A phenylalanine on one of the target's helices was the most distinctive residue of the site, which also held other aromatic side chains, a methionine, an arginine and several glutamates. The target was a nuclear transport factor 2 family protein from Bradyrhizobium elkanii, or possibly one domain of it, and the binder was an 89-residue minibinder. All structures and outcomes were computed rather than measured, with each effect drawn from a comparison of predicted interfaces.

Target sequence: MLGDLSSFEEMSGTLKAERACWETYLDYFDIIEGPGPNRAAANCFTRDTQVTYGMRGEVVVLTGRDEYAEFLEGCDTFYEMLADVARHPRFTWSDGILRLTTKVISRQWLVANAQHGKQGPANFVAVGHTEDEFACVDGNWLISSRIVRPAAGATAIGALP

Starting design: MISEKEFKKKAEEVAEIIEKVINKSEKKVKYKIKFKEKDKNKKTGKVKTVTMLLNDKKVSNKFLKFLASQLLIATGVENGSVEVKKLKN

Co-folded model of the target and the binder:
């Protein structure tokens, strides 16, 4: 309907917000898979964010950007390499909140395994998804809540150190 | 395919990197890690406590808990949980 510019403008604004959120989501992975420091990936999150890692029989909750940044420093210490595949992003809008569910496969190489190096098989594979909520802060769409949910649990591929 | 000599050289380079990452600090910090396994059909589960010495790096207890939990599950312990405590000297 070309006669309803208000509806078209609302859809265009929604798509711009979704695109910005997807870019923020991808920036997180670009940083954690990059040369470091991995704590910088916490900048993809709001100051008062909450990140929850659902583990089988266990839950790890990180409250606030600063605590999550401290957590992410562990990646620099213990991982040689992270290679994650994000797939099937699904955006939803409910109760005024922009949400994203994305399926993820995470391949992880541990630093302590000098015999395998970066070119050997991954020590560990995790399969699951992320459930994110976003907020716009000073024109930037940032992650205000993340839940990481395993689907199949963790699976070792190569030799554990 | 690299030669055996090149392989040994790369392995030594990898070892040096690991030493730099893990052993940067001259101080070591004790961590107490308690592994638990619950059997939903039983009132008591298995418990194993391990004391580890790690270089004095900024590693959050929650990250160690996260990593240890993933590894525990990967070894086949389905209902495992992990508690981490940094010990002060």
């Amino acid at each position: 309907m070309l006669g309803d510019l208000s509806s078209f403008e609302e859809m265009s604004g929604t798509l711009k917000a979704e695109r910005a959120c997807w870019e923020t989501y991808l920036d997180y992975f670009d940083i954690i898979e990059g040369p470091g420091p991995n704590r910088a990936a916490a900048n993809c999150f709001t100051r008062d964010t909450q990140v929850t890692y659902g583990m089988r029989g266990e839950v790890v909750v990180l409250t606030g950007r600063d605590e999550y940044a401290e957590f992410l420093e562990g990646c620099d210490t213990f991982y040689e390499m992270l290679a994650d595949v994000a797939r099937h992003p699904r955006f939803t809008w409910s109760d005024g909140i922009l949400r994203l569910t994305t399926k993820v496969i995470s391949r992880q190489w541990l630093v302590a395994n000098a015999q395998h190096g970066k070119q050997g098989p991954a020590n560990f594979v995790a399969v699951g998804h992320t459930e994110d909520e976003f907020a716009c802060v000073d024109g930037n769409w940032l992650i205000s809540s993340r839940i990481v949910r395993p689907a199949a649990g963790a699976t070792a591929i190569g030799a554990l150190p | 395919m690299i030669s055996e000599k090149e392989f040994k050289k790369k392995a030594e380079e990898v070892a040096e990197i690991i030493e730099k990452v893990i052993n940067k600090s001259e101080k070591k910090v004790k961590y107490k890690i308690k592994f638990k396994e619950k059997d939903k059909n039983k009132k008591t589960g298995k418990v194993k406590t391990v004391t580890m010495l790690l270089n004095d790096k900024k590693v959050s207890n929650k990250f160690l808990k996260f990593l240890a939990s993933q590894l525990l599950i990967a070894t086949g312990v389905e209902n495992g949980s992990v508690e981490v405590k940094k010990l002060k000297n």

In the model, the starting design bound mainly through its second helix. Binder Phe63 lay against target Phe71, Gly74, Cys75, Phe78 and Tyr79, binder Phe66 met target Tyr53, Met55 and Phe71, and binder Lys62 formed a salt bridge with target Glu67. All substitutions below were in the binder.

## Candidate 1

Changing valine 14 to proline and glutamine 70 to methionine moved predicted binding downward from the start. Methionine kept the glutamine's contacts with target Met55 and Phe124 and added Phe78, but the binder shifted and its Phe63 lost target Tyr79. Position 14 had no lasting target contact in either form, although proline there may have disturbed the first helix.

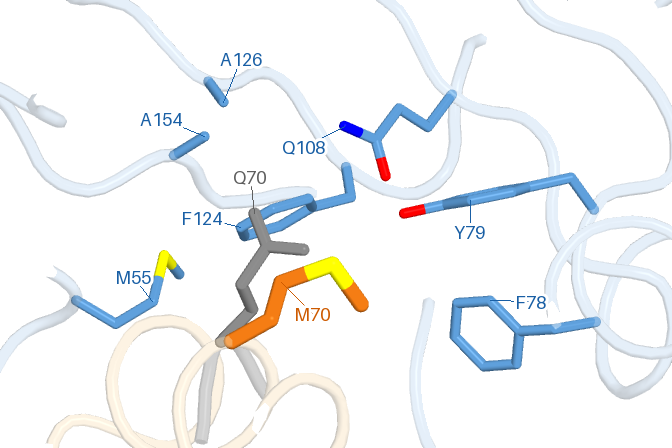
Glutamine 70 to methionine near target Met55, Phe78 and Phe124, with the old side chain gray, the new one orange and target residues blue. In every panel, a dashed line is a polar contact in that particular model; the text follows the consensus of the predictions, so the two can differ.

## Candidate 2

When alanine 74 to aspartate and serine 81 to glutamine were introduced, the modelled complex was weaker than the starting one. In the second helix, position 74 exchanged target Phe124 for Thr155, plausibly because a carboxylate suited the aromatic surface poorly. On the third strand, Gln81 only grazed target Glu58, against which serine had rested.

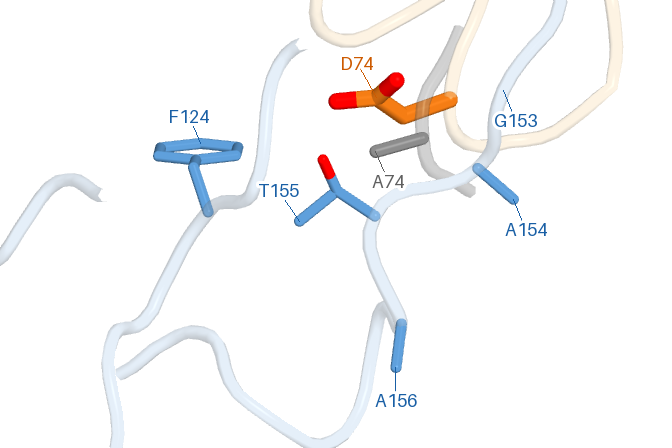
Alanine 74 to aspartate near target Phe124 and Thr155.

## Candidate 3

Lysine 62 to alanine with isoleucine 73 to leucine gave a worse predicted binder than the start. Both lay in the second helix. Alanine gave up the salt bridge to target Glu67, the hydrogen bond to the Val61 backbone and most of the packing on Val60 and Leu62. Leucine lost the contact with target Arg56, so either substitution could have been responsible.

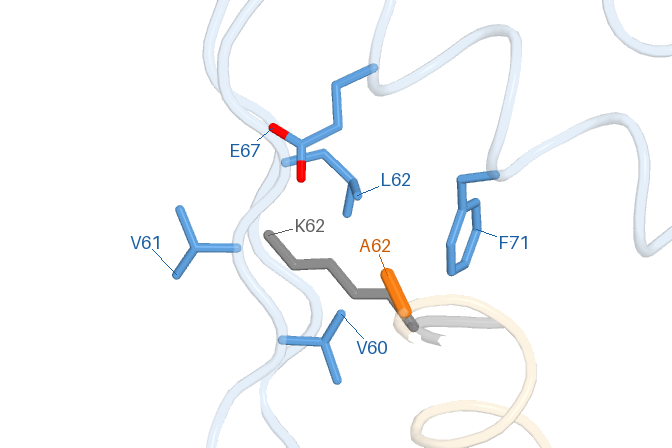
Lysine 62 to alanine near target Val60, Leu62 and Glu67.

## Candidate 4

In short, threonine 51 to proline with leucine 53 to valine was predicted to bind better than the start. Neither second-strand position had held a steady target contact. Proline now brushed target Leu110, Ala112 and Leu160, and valine brushed Thr77 and Val111. The binder also moved, bringing its Met1 and Glu4 onto target Arg56 and its Phe7 onto target Met55, while its Lys65 lost packing on target Glu58 and Val60. The new pose may have mattered more than the light strand contacts. Both substitutions were carried forward in the best design so far.

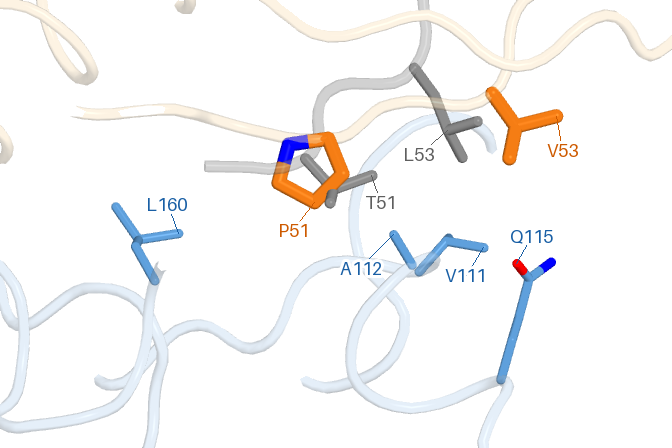
Threonine 51 to proline and leucine 53 to valine near target Val111, Ala112 and Leu160, with the old binder laid onto the new pose.

## Candidate 5

With glutamate 4 to arginine and phenylalanine 63 to valine, affinity was estimated to be lower than that of the best design so far. In the first helix, Arg4 lost the contact with target Arg56, as like charges might. The smaller Val63 still met target Phe71, Gly74 and Phe78 but no longer reached Cys75. The pose shifted, and binder Met1 and Phe7 also left target Arg56.

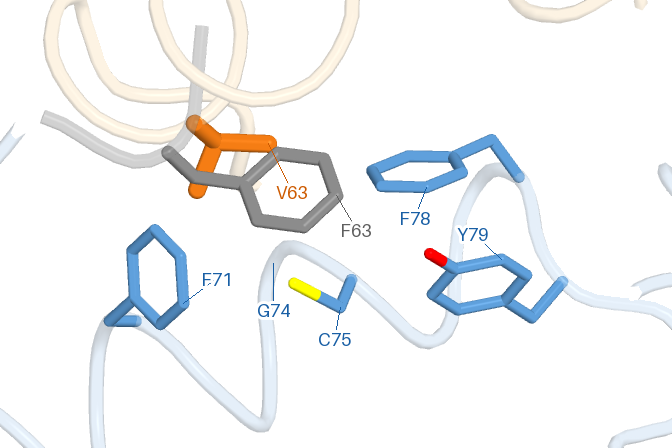
Phenylalanine 63 to valine near target Phe71, Gly74, Cys75 and Phe78.

## Candidate 6

Serine 3 to histidine with glutamate 78 to aspartate sent predicted binding downward relative to the best design so far. Both were loop positions. Aspartate preserved the salt bridge to target Arg56, while histidine lost only a glancing contact with it, which explained little. The binder shifted, however, and its Met1, Glu4 and Phe7 lost their contacts at target Arg56 and Met55.

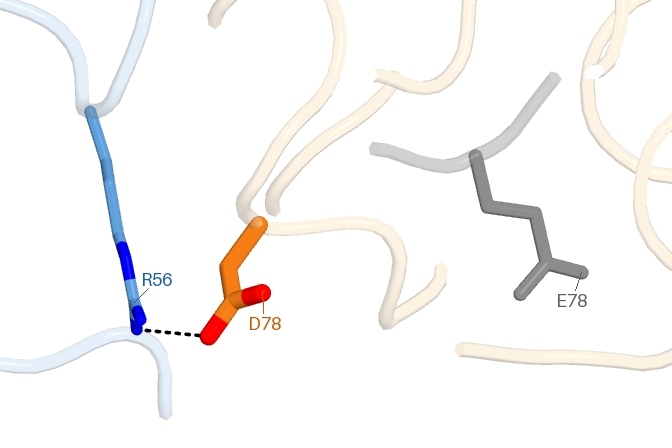
Glutamate 78 to aspartate near target Arg56, with the old binder laid onto the new pose.

## Candidate 7

When isoleucine 2 to aspartate and threonine 49 to leucine were introduced, the predicted complex was weaker than that of the best design so far. Despite its complementary charge, Asp2 made no steady target contact, and the backbone hydrogen bond from this loop position to target Arg56 disappeared. On the second strand, Leu49 lost the threonine's faint contacts with target Leu160 and Pro161. The binder's N-terminal region again slid away from target Met55 and Arg56.

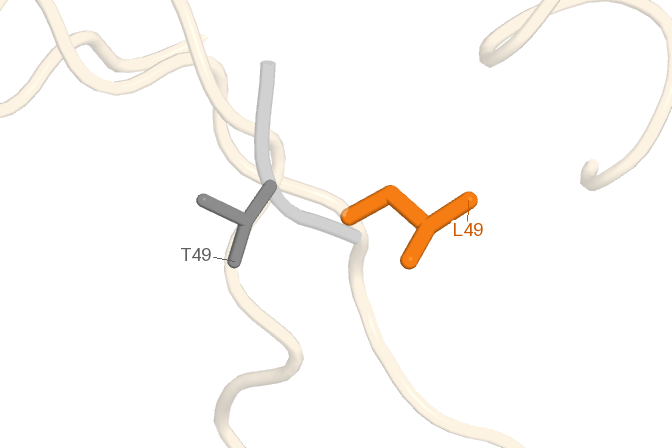
Threonine 49 to leucine, with the old binder laid onto the new pose and no target residue near enough to draw.

## Candidate 8

Methionine 52 to leucine with lysine 65 to glutamate made a poorer binder, by prediction, than the best design so far. Methionine had reached target Phe78 from the second strand, whereas the shorter, branched leucine did not. Position 65, in the second helix, only skimmed target Val60 in either form. The pose changed, again at the expense of the N-terminal contacts.

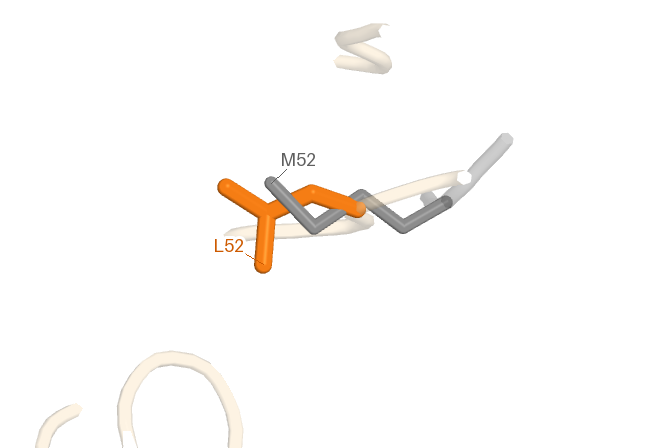
Methionine 52 to leucine, with the old binder laid onto the new pose and no target residue within drawing range.

## Candidate 9

Put briefly, methionine 52 to alanine with phenylalanine 66 to serine was expected to bind less well than the best design so far. Alanine, like leucine, failed to reach target Phe78. Serine kept target Phe71 but lost Tyr53 and Met55, suggesting that this hydrophobic patch favored a large nonpolar partner. The binder shifted here too.

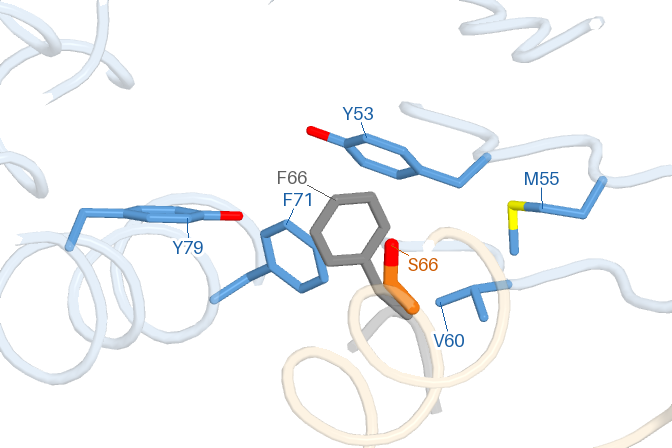
Phenylalanine 66 to serine near target Tyr53, Met55 and Phe71.

## Candidate 10

The variant with methionine 1 to leucine and leucine 67 to phenylalanine had a lower estimated affinity than the best design so far. From the second helix, Phe67 kept target Phe78 and added Tyr79 and Leu110. Yet Leu1 lost target Arg56, and the shifted pose also freed binder Glu4 and Phe7 from it. Extra local packing evidently did not offset the other changes.

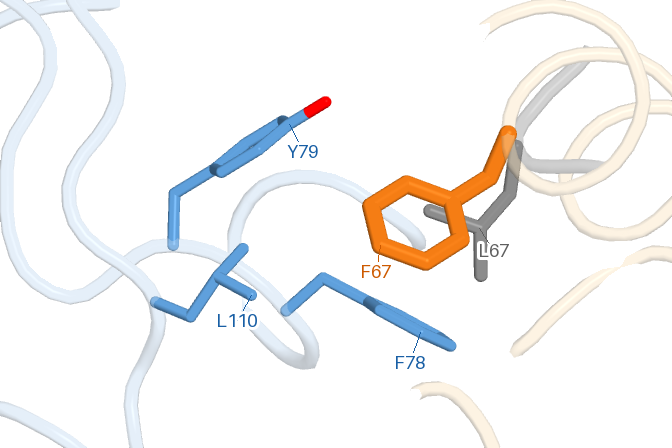
Leucine 67 to phenylalanine near target Phe78, Tyr79 and Leu110.

## Candidate 11

Phenylalanine 63 to tryptophan with glutamate 78 to phenylalanine drove predicted binding sharply downward from the best design so far. The binder could not be placed reliably, so the new contacts were unknown. Tryptophan may have been too bulky beside target Gly74 and Cys75, and phenylalanine could not supply the salt bridge to target Arg56.

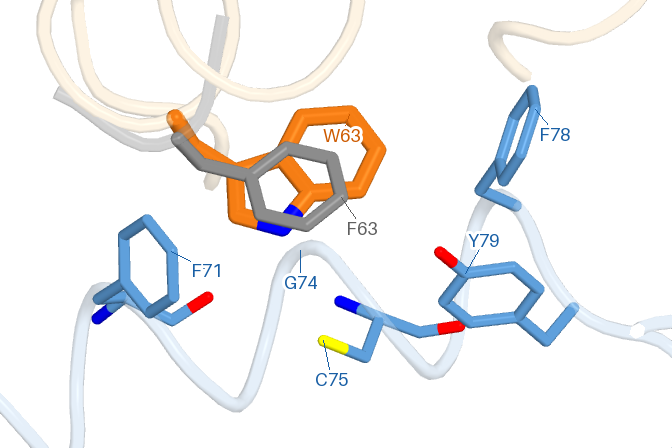
Phenylalanine 63 to tryptophan near target Phe71, Gly74, Cys75 and Phe78.

## Candidate 12

When phenylalanine 7 to tyrosine and leucine 67 to proline were introduced, the computed complex was far weaker than that of the best design so far. No dependable pose emerged. Binder Phe7 had lain against target Met55 and Arg56, and binder Leu67 against target Phe78. Proline probably disrupted the main binding helix, although a cost from the added hydroxyl could not be excluded.

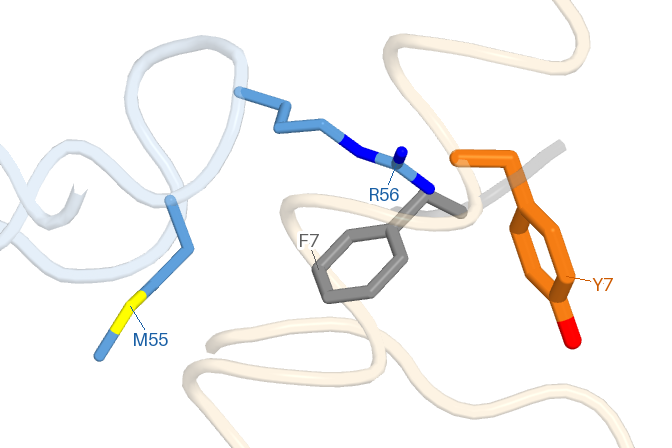
Phenylalanine 7 to tyrosine near target Met55 and Arg56, with the variant laid onto the earlier design's pose.

## Candidate 13

Lysine 28 to proline with lysine 62 to histidine gave a better predicted binder than the best design so far. In a loop, Pro28 packed against target Thr77, where lysine had made no steady contact. Histidine stayed against target Val60, Leu62 and Glu67 without the lysine's salt bridge or hydrogen bond, suggesting that filling this spot mattered more than charge. Binder Asn55 gained target Thr77 and binder Lys58 formed a backbone hydrogen bond with target Gly74, while binder Val59 lost target Thr77 and Phe78. Neither substitution could be credited alone, and both were carried forward.

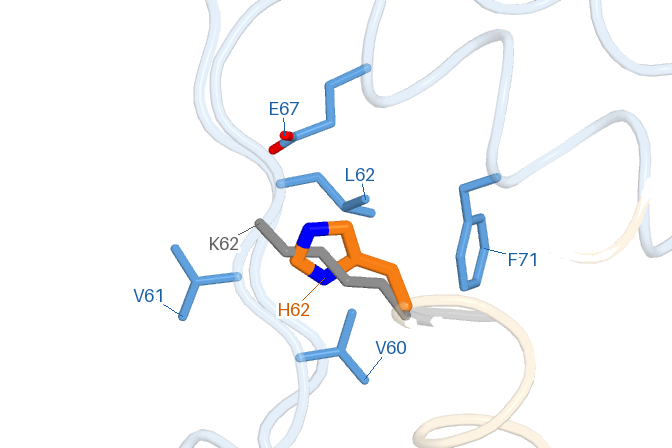
Lysine 62 to histidine near target Val60, Leu62 and Glu67.

## Candidate 14

In brief, histidine 62 to alanine with phenylalanine 66 to glutamine was predicted to bind far less well than the best design so far. Alanine again made only marginal contact with target Val60 and Leu62. Glutamine retained target Tyr53, Met55 and Phe71, but a polar amide was presumably a poor replacement for an aromatic ring there. Binder Met1, Phe7 and Pro28 also lost contacts.

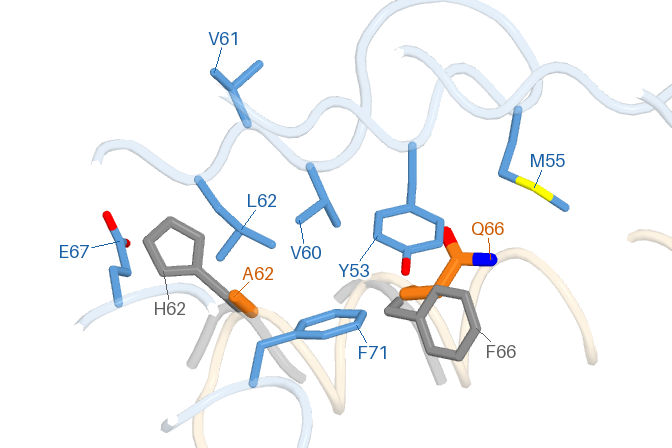
Phenylalanine 66 to glutamine and histidine 62 to alanine near target Tyr53, Met55, Val60, Leu62, Glu67 and Phe71.

## Candidate 15

With isoleucine 2 to valine and lysine 58 to aspartate, estimated affinity was below that of the best design so far. Val2 lost the backbone hydrogen bond to target Arg56 and only grazed that residue. Loop residue Lys58 had rested on target Glu73, whereas aspartate set a like charge beside it, probably causing repulsion, and lacked the backbone hydrogen bond to target Gly74.

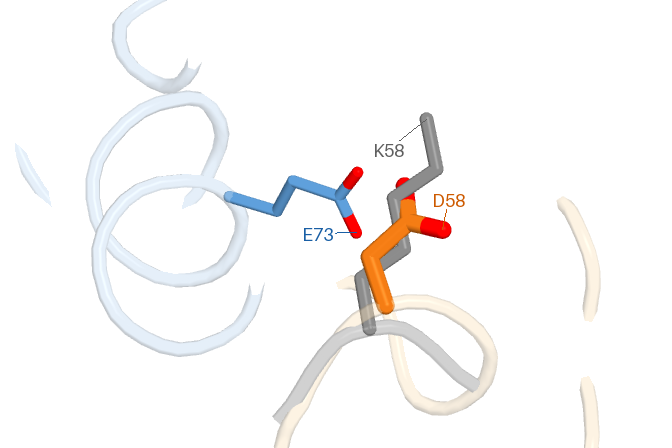
Lysine 58 to aspartate near target Glu73.

## The final design and the target's preferences

Candidate 13 was the best overall, with a confidently modelled interface and much better predicted binding than the start. It carried lysine 28 to proline, threonine 51 to proline, leucine 53 to valine and lysine 62 to histidine.

Final design: MISEKEFKKKAEEVAEIIEKVINKSEKPVKYKIKFKEKDKNKKTGKVKTVPMVLNDKKVSNHFLKFLASQLLIATGVENGSVEVKKLKN

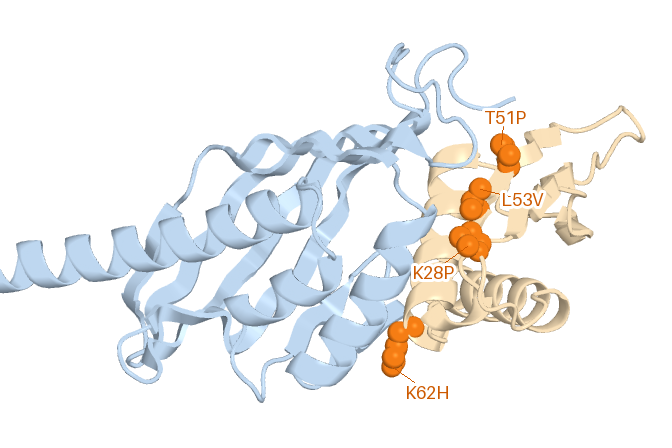
The final complex, with the target pale blue, the binder pale orange and side chains differing from the start as orange spheres.

Because substitutions came in pairs, preferences at single positions remained inferences. The predictions favored a hydrophobic core of binder Phe63 against target Phe71, Gly74, Cys75 and Phe78, binder Phe66 against target Tyr53, Met55 and Phe71, and binder Met52 and Leu67 against target Phe78. Binder position 62 appeared to need a side chain large enough to cover target Val60 and Leu62, but no salt bridge.

Around this core, the models favored binder Met1, Ile2, Glu4, Phe7 and Glu78 gathered at target Arg56, binder Pro51 and Val53 near target Ala112, and binder Pro28 on target Thr77. They disfavored designs with proline inside a helix, tryptophan or valine at binder position 63, a polar residue at 66, alanine at 62, or like charges facing target Arg56 or Glu73. Added local contacts did not improve predicted binding when the binder's N-terminal region came away from target Met55 and Arg56.